# Fitting a minibinder to the hydrophobic face of an NTF2 family protein

A proline at the start of a helix was the landmark of this site, offering a nonpolar ring amid methionines and isoleucines. The target was a nuclear transport factor 2 family protein from a Chloroflexota bacterium, and the binder had 92 residues.

Target sequence: MTATTALLEAADQFAQDLISNNIAGLMPVFTPVGIGQAMALQAQPDSAEGSESFEIEDQGDNLLHITFRGPESAGGDGTIFTQWVEVEGLWKVDAIGRVE

Starting binder: SLEKKKLLIKLLFEQIKKYTRKDLGKAREYLAMAGPTAVNYISNLRISKKERKELVDLAIEKLEDFYEEFKDYVDPKDVKRYKRELREVAKQ

Computed backbone of the complex, before any changes:
């Protein structure tokens, strides 16, 4: 199942908020399940903050990989997975984690 | 920063309250997500003992706020357990 335009737009905004560390904009995007996984990531030393760009790859079934790219001084490149669900007409992140 | 960590804890509980208001039958489930999340988040931070105590106190306050709003839908033993776990984290 291919991601809709609305889902891709939501994921684009989410990735931008991760780069800018916009916590207030990020938290409403998570379901209760997703927020637990997101806070586990925030406790780790690595983050998307300071990345220069990102690419979103549709994995099907509303699973998106987001690859962040940045200078080696900012930690280099990294990929996360995000599993999306629609809640009351809005796209929310129900799972998040690192991709090896 | 400590202020960003406090904001994360505040927003965790605001978000689960929003979801609980929409589906009261899930209150125990959402509390069971939020409680351990707060315990594990604070436990894994590399911060001073003073800062850890401040975050624990905030998390306890937010747990109590959740309980007061949804007490008919959650088990008070769960709230008591998560508060105890948070207090143990403050001793680290």
């Amino acid at each position: 199942m291919t991601a809709t335009t609305a889902l891709l737009e939501a994921a684009d905004q989410f990735a931008q908020d991760l780069i800018s560390n916009n916590i207030a904009g990020l938290m409403p995007v998570f379901t209760p399940v997703g927020i637990g996984q997101a806070m586990a990531l925030q406790a780790q030393p690595d983050s998307a903050e300071g990345s220069e760009s990102f690419e979103i790859e549709d994995q099907g079934d509303n699973l998106l990989h987001i690859t962040f790219r940045g200078p080696e001084s900012a930690g280099g490149d990294g990929t996360i997975f995000t599993q999306w669900v629609e809640v009351e007409g809005l796209w929310k992140v129900d799972a998040i984690g690192r991709v090896e | 920063s400590l202020e960003k960590k406090k904001l994360l804890i505040k927003l965790l509980f605001e978000q689960i309250k929003k979801y609980t208001r929409k589906d009261l039958g899930k209150a125990r489930e959402y509390l069971a997500m939020a409680g351990p999340t707060a315990v594990n988040y604070i436990s894994n931070l590399r911060i001073s003992k003073k800062e850890r105590k401040e975050l624990v106190d905030l998390a306890i306050e937010k747990l109590e706020d959740f309980y007061e709003e949804f007490k008919d839908y959650v088990d008070p033993k769960d709230v008591k357990r998560y508060k105890r776990e948070l207090r143990e984290v403050a001793k680290q």

The proline was target P32, flanked by binder Y19, Y30 and M33. Binder helix 1 ran across target I23, M27 and I35, while helix 2 reached from P32 to M39, Q42 and A43. Nothing here was measured: the structures were computed, and every effect on binding was judged from a model's assessment of the interface. Each mutant was compared with the running best, and all mutations were in the binder.

## The two contact helices

The first mutant combined Q to A at position 15 with Y to W at position 41, and predicted affinity was far lower. In the starting design, Q15 hydrogen-bonded to the target backbone at M27, P28 and F30, while Y41 lay against target M39, Q42 and A43. The mutant could not be placed reliably on the target. Alanine cannot make those side-chain hydrogen bonds, and tryptophan may have been too bulky, but the two effects were not separated.

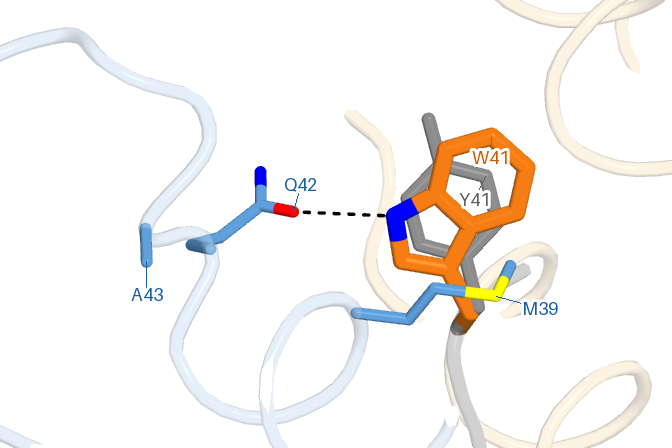
Y to W at position 41 beside target M39, Q42 and A43, with the old side chain gray, the new one orange and target residues blue. In every panel, a dashed line is a polar contact in that particular model; the discussion ignores those that don't recur across predictions.

With L to F at position 12 and L to A at position 45, predicted binding was unchanged. Phenylalanine met the same target residues as leucine, I35 and M39, and position 45 gave up only a glancing touch on target A43. Nearby contacts shifted in both directions, and the starting design stayed in place.

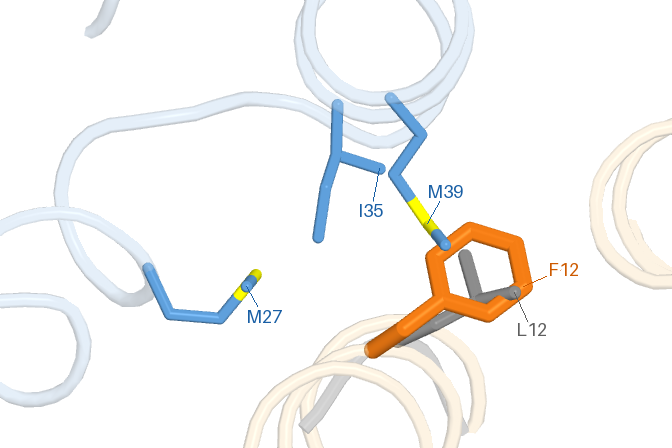
L to F at position 12, with target M27, I35 and M39.

P to D at position 36 made the modelled interaction much stronger and became the running best. Neither side chain made a lasting contact with the target, so contacts did not explain the gain. Proline lacks a backbone NH and restricts helix geometry, so replacing it may have helped helix 2 present its neighbouring residues.

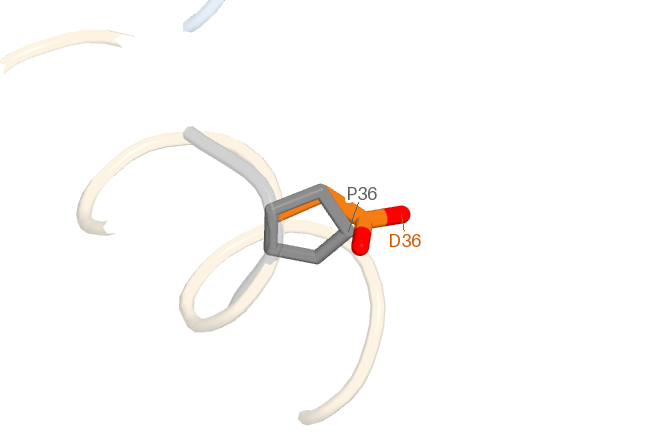
P to D at position 36, with no target residue near enough to be drawn.

L to G at position 8 together with L to V at position 11 was predicted to be strongly deleterious. Binder L8 had covered target I23 and Q42, and L11 had covered I23 and M27. With both shortened, no dependable binding arrangement emerged. The design at this stage seemed to need that hydrophobic coverage, or the helix stability that leucine supports better than glycine or valine. Both leucines stayed.

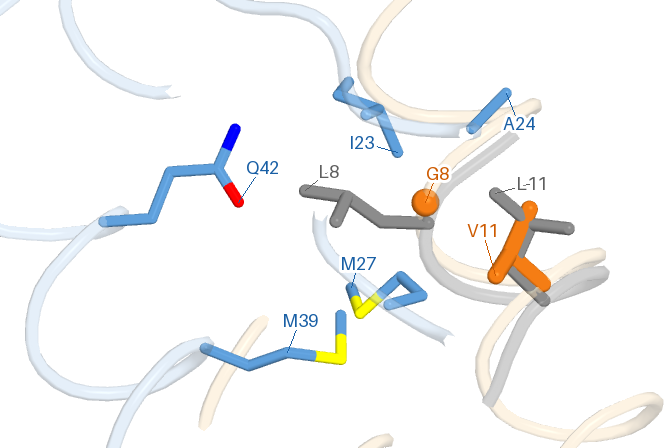
L to V at position 11 and L to G at position 8, with target I23, A24, M27, M39 and Q42.

## Around the target's P32 and I35

Predicted binding was improved by I to F at position 16, which was carried forward. Isoleucine had reached only target P32, whereas phenylalanine spanned P32 and I35. Aromatic rings sit well against proline, and the longer side chain plausibly filled this patch better. The surrounding interface also adjusted: binder Y19 gained a hydrogen bond to the target's F30 backbone and L11 reached A24, while Q15 lost its bond to the P28 backbone and L12 drew away from I35.

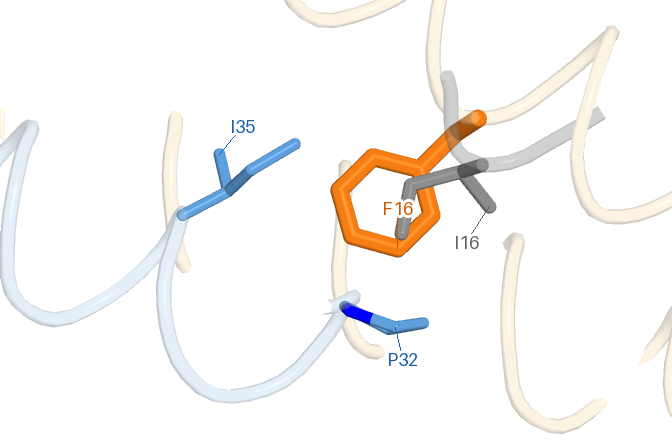
I to F at position 16, with target P32 and I35.

V to I at position 39 was predicted to be neutral and was not kept. This helix 2 position had no persistent contact with the target in either form, so the extra carbon apparently added nothing to the interface.

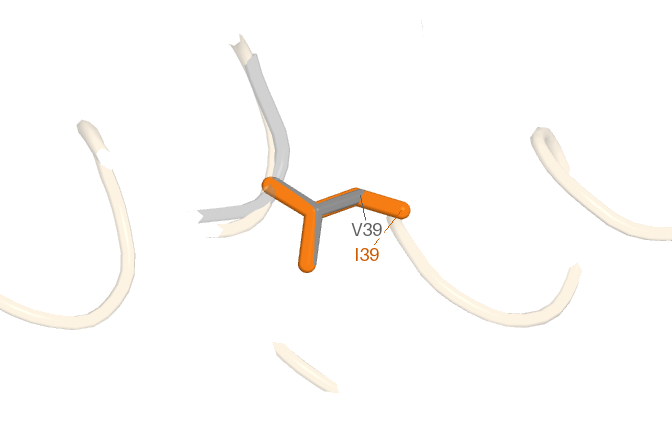
V to I at position 39, where no target residue lies close enough to show.

Next came L to F at position 12 with K to V at position 18. Predicted affinity was higher, and both mutations joined the running best. Binder L12 had by now been touching only target M39, while F12 bridged M27, I35 and M39. Flexible methionine side chains mould readily around an aromatic ring. Position 18 stayed clear of the target, making F12 the more obvious explanation, though it was not isolated. The earlier mutant containing F12 had been neutral, so the background or the accompanying mutation probably mattered.

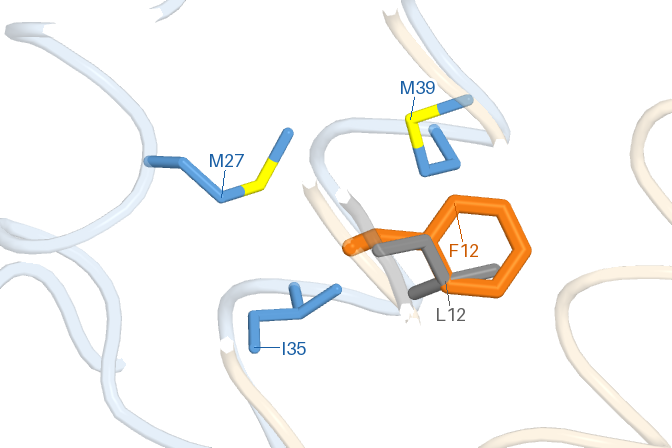
L to F at position 12, shown against target M27, I35 and M39.

The modelled interaction got weaker with F to L at position 12 and Q to F at position 15, and the pair was dropped. Leucine lost target M27. F15 spread over target M27, F30, T31, P32 and I35, but binder Y19 lost both its hydrogen bond to F30 and its contact with T31. The new ring may have crowded the tyrosine, although the return to leucine could also account for the decline.

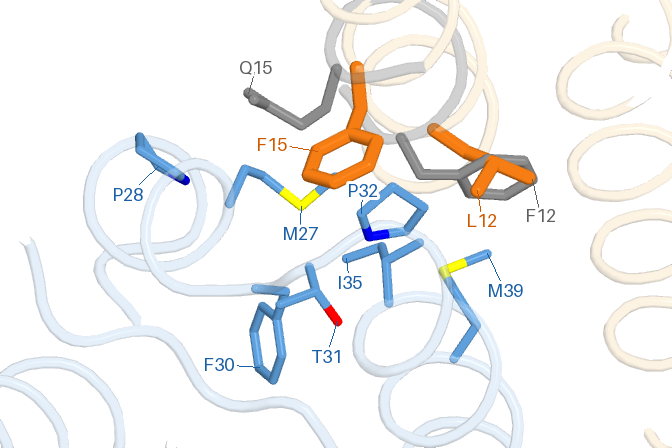
Q to F at position 15 and F to L at position 12, with target M27, P28, F30, T31, P32, I35 and M39.

## Position 33 and the interface rim

L to A at position 8 plus M to F at position 33 was predicted to be harmless, and the running best stood. Alanine still touched target I23 and M39 but no longer reached Q42, and binder K4 and L7 slipped off I23. K4 also lost its hydrogen bond to target N21. F33 rested on target P32 and V33 just as methionine had. Either the lost contacts mattered little or the ring compensated.

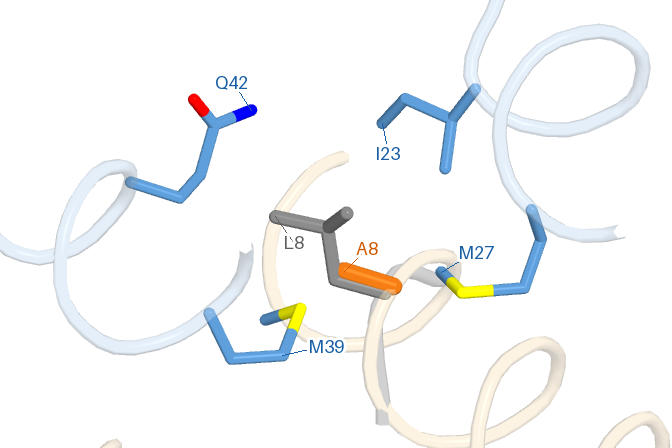
L to A at position 8, with target I23, M27, M39 and Q42.

K to E at position 80 left predicted affinity about the same and was set aside. The position lay on helix 4, out of steady reach of the target, which probably explained why even a charge reversal made no difference.

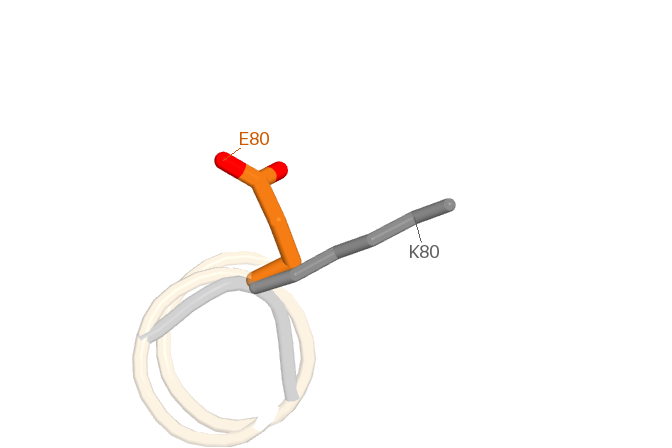
K to E at position 80, with no target residue close enough to appear.

Predicted binding was also unchanged by M to Y at position 33. Tyrosine kept the contacts with target P32 and V33, and binder Y19 picked up I35. An aromatic ring fitted here but offered no evident advantage, so methionine remained.

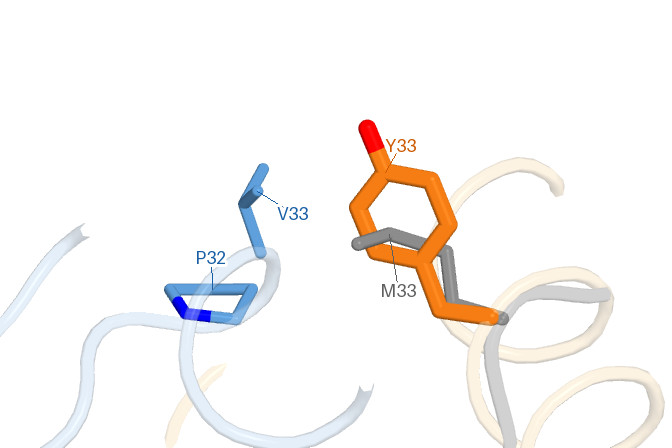
M to Y at position 33, with target P32 and V33.

The combination of L to V at position 7 and M to Q at position 33 was predicted to be neutral and was not adopted. Valine still met target I23, while the polar glutamine only grazed P32 and V33. This suggested that close hydrophobic contact from position 33 was optional.

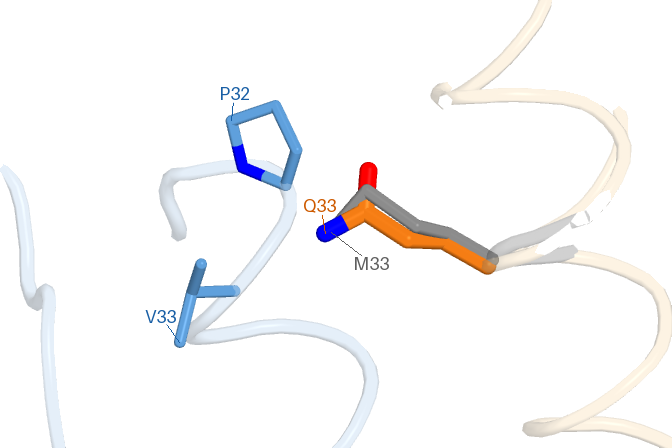
M to Q at position 33, with target P32 and V33.

For Y to I at position 19 with M to W at position 33, predicted affinity was much lower, and the mutant was discarded. Isoleucine kept target P32 but lost T31 and, having no hydroxyl, the hydrogen bond to the F30 backbone. W33 retained P32 and V33, while binder L7 left I23. Since position 33 had accepted other rings, losing Y19 was the likelier cause, though tryptophan was never tried alone.

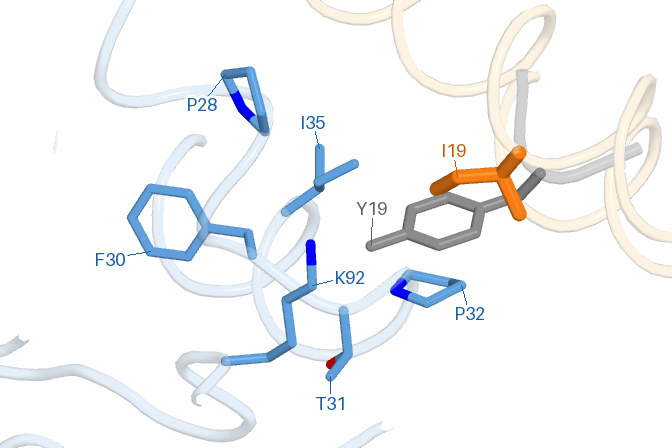
Y to I at position 19, with target P28, F30, T31, P32, I35 and K92.

## Helix 1 against the target's I23

L to Q at position 7 was predicted to be harmless but brought no gain, so leucine stayed. Glutamine still lay against target I23. Together with the valine mutant, this suggested an edge position where the exact side chain mattered little.

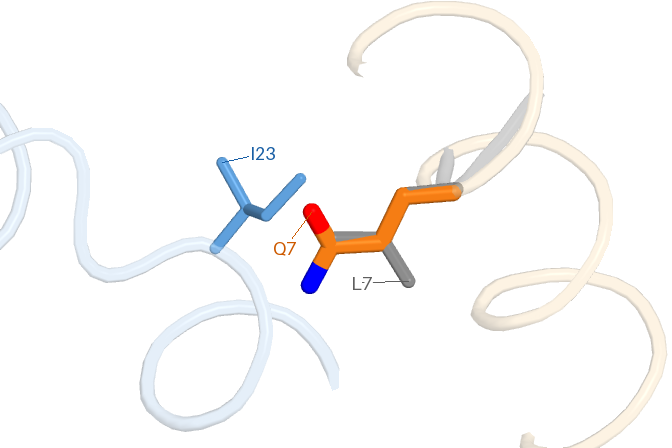
L to Q at position 7, with target I23.

The modelled interaction held steady with L to F at position 11 and F to Y at position 12, and neither was retained. F11 covered target I23, A24 and M27 as leucine had, and Y12 kept M27, I35 and M39. Binder K4 and L7 lost I23. The patch seemed to have room for larger side chains without rewarding them.

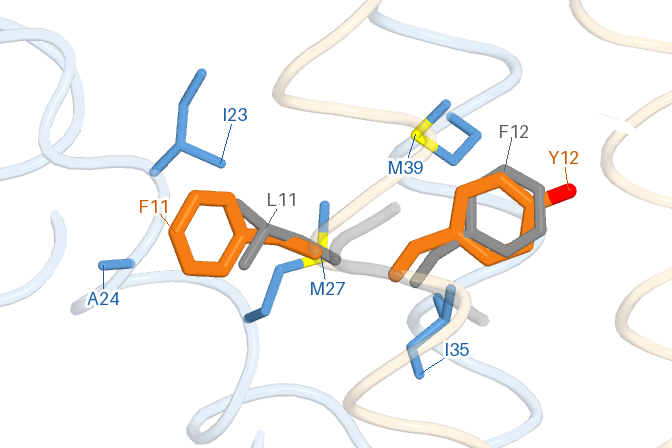
F to Y at position 12 and L to F at position 11, with target I23, A24, M27, I35 and M39.

L to G at position 8 and L to V at position 11 were then tried on the current running best. Predicted binding was unchanged, and the pair was not kept. G8 merely brushed target I23 and M39, V11 held I23 and M27 but lost A24, and binder K4 let go of N21 and I23. Binder Y19 gained I35, and T37 gained G36. The same pair had been strongly deleterious in prediction before F12, F16 and V18 were present. The added aromatic packing may have made the design less reliant on these leucines.

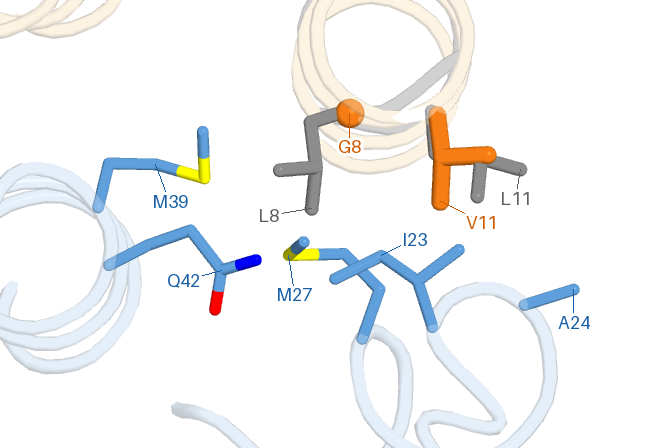
L to V at position 11 and L to G at position 8, shown against target I23, A24, M27, M39 and Q42.

## The whole interface

The best design carried L to F at position 12, I to F at position 16, K to V at position 18 and P to D at position 36. Its predicted binding was far stronger than that of the starting design, and its interface was modelled with confidence.

Final binder: SLEKKKLLIKLFFEQFKVYTRKDLGKAREYLAMAGDTAVNYISNLRISKKERKELVDLAIEKLEDFYEEFKDYVDPKDVKRYKRELREVAKQ

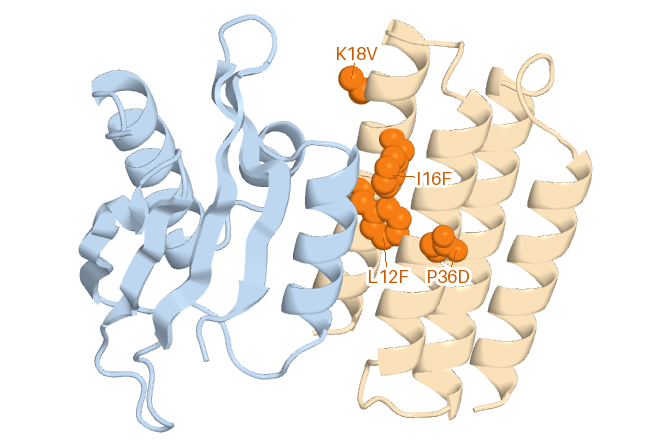
The final complex, with the target pale blue, the binder pale orange and side chains that differ from the start as orange spheres.

The predictions favored an aromatic centre on binder helix 1: F16 over target P32 and I35, a ring at position 12 among M27, I35 and M39, and Y19 hydrogen-bonded to the F30 backbone. On helix 2 they strongly favored aspartate over proline at position 36, despite its lack of direct contact. Binder Q15, beside target M27 and P28, and Y41, over M39, Q42 and A43, were best left alone, although they were only changed in pairs.

Binder positions 7 and 33 accepted both polar and nonpolar side chains. Leucines at 8 and 11 covered the target's I23 patch and could be trimmed in the later design, but not the earlier one. The predictions argued against proline at 36, against giving up the tyrosine at 19, and against thinning the I23 patch before the centre was well packed.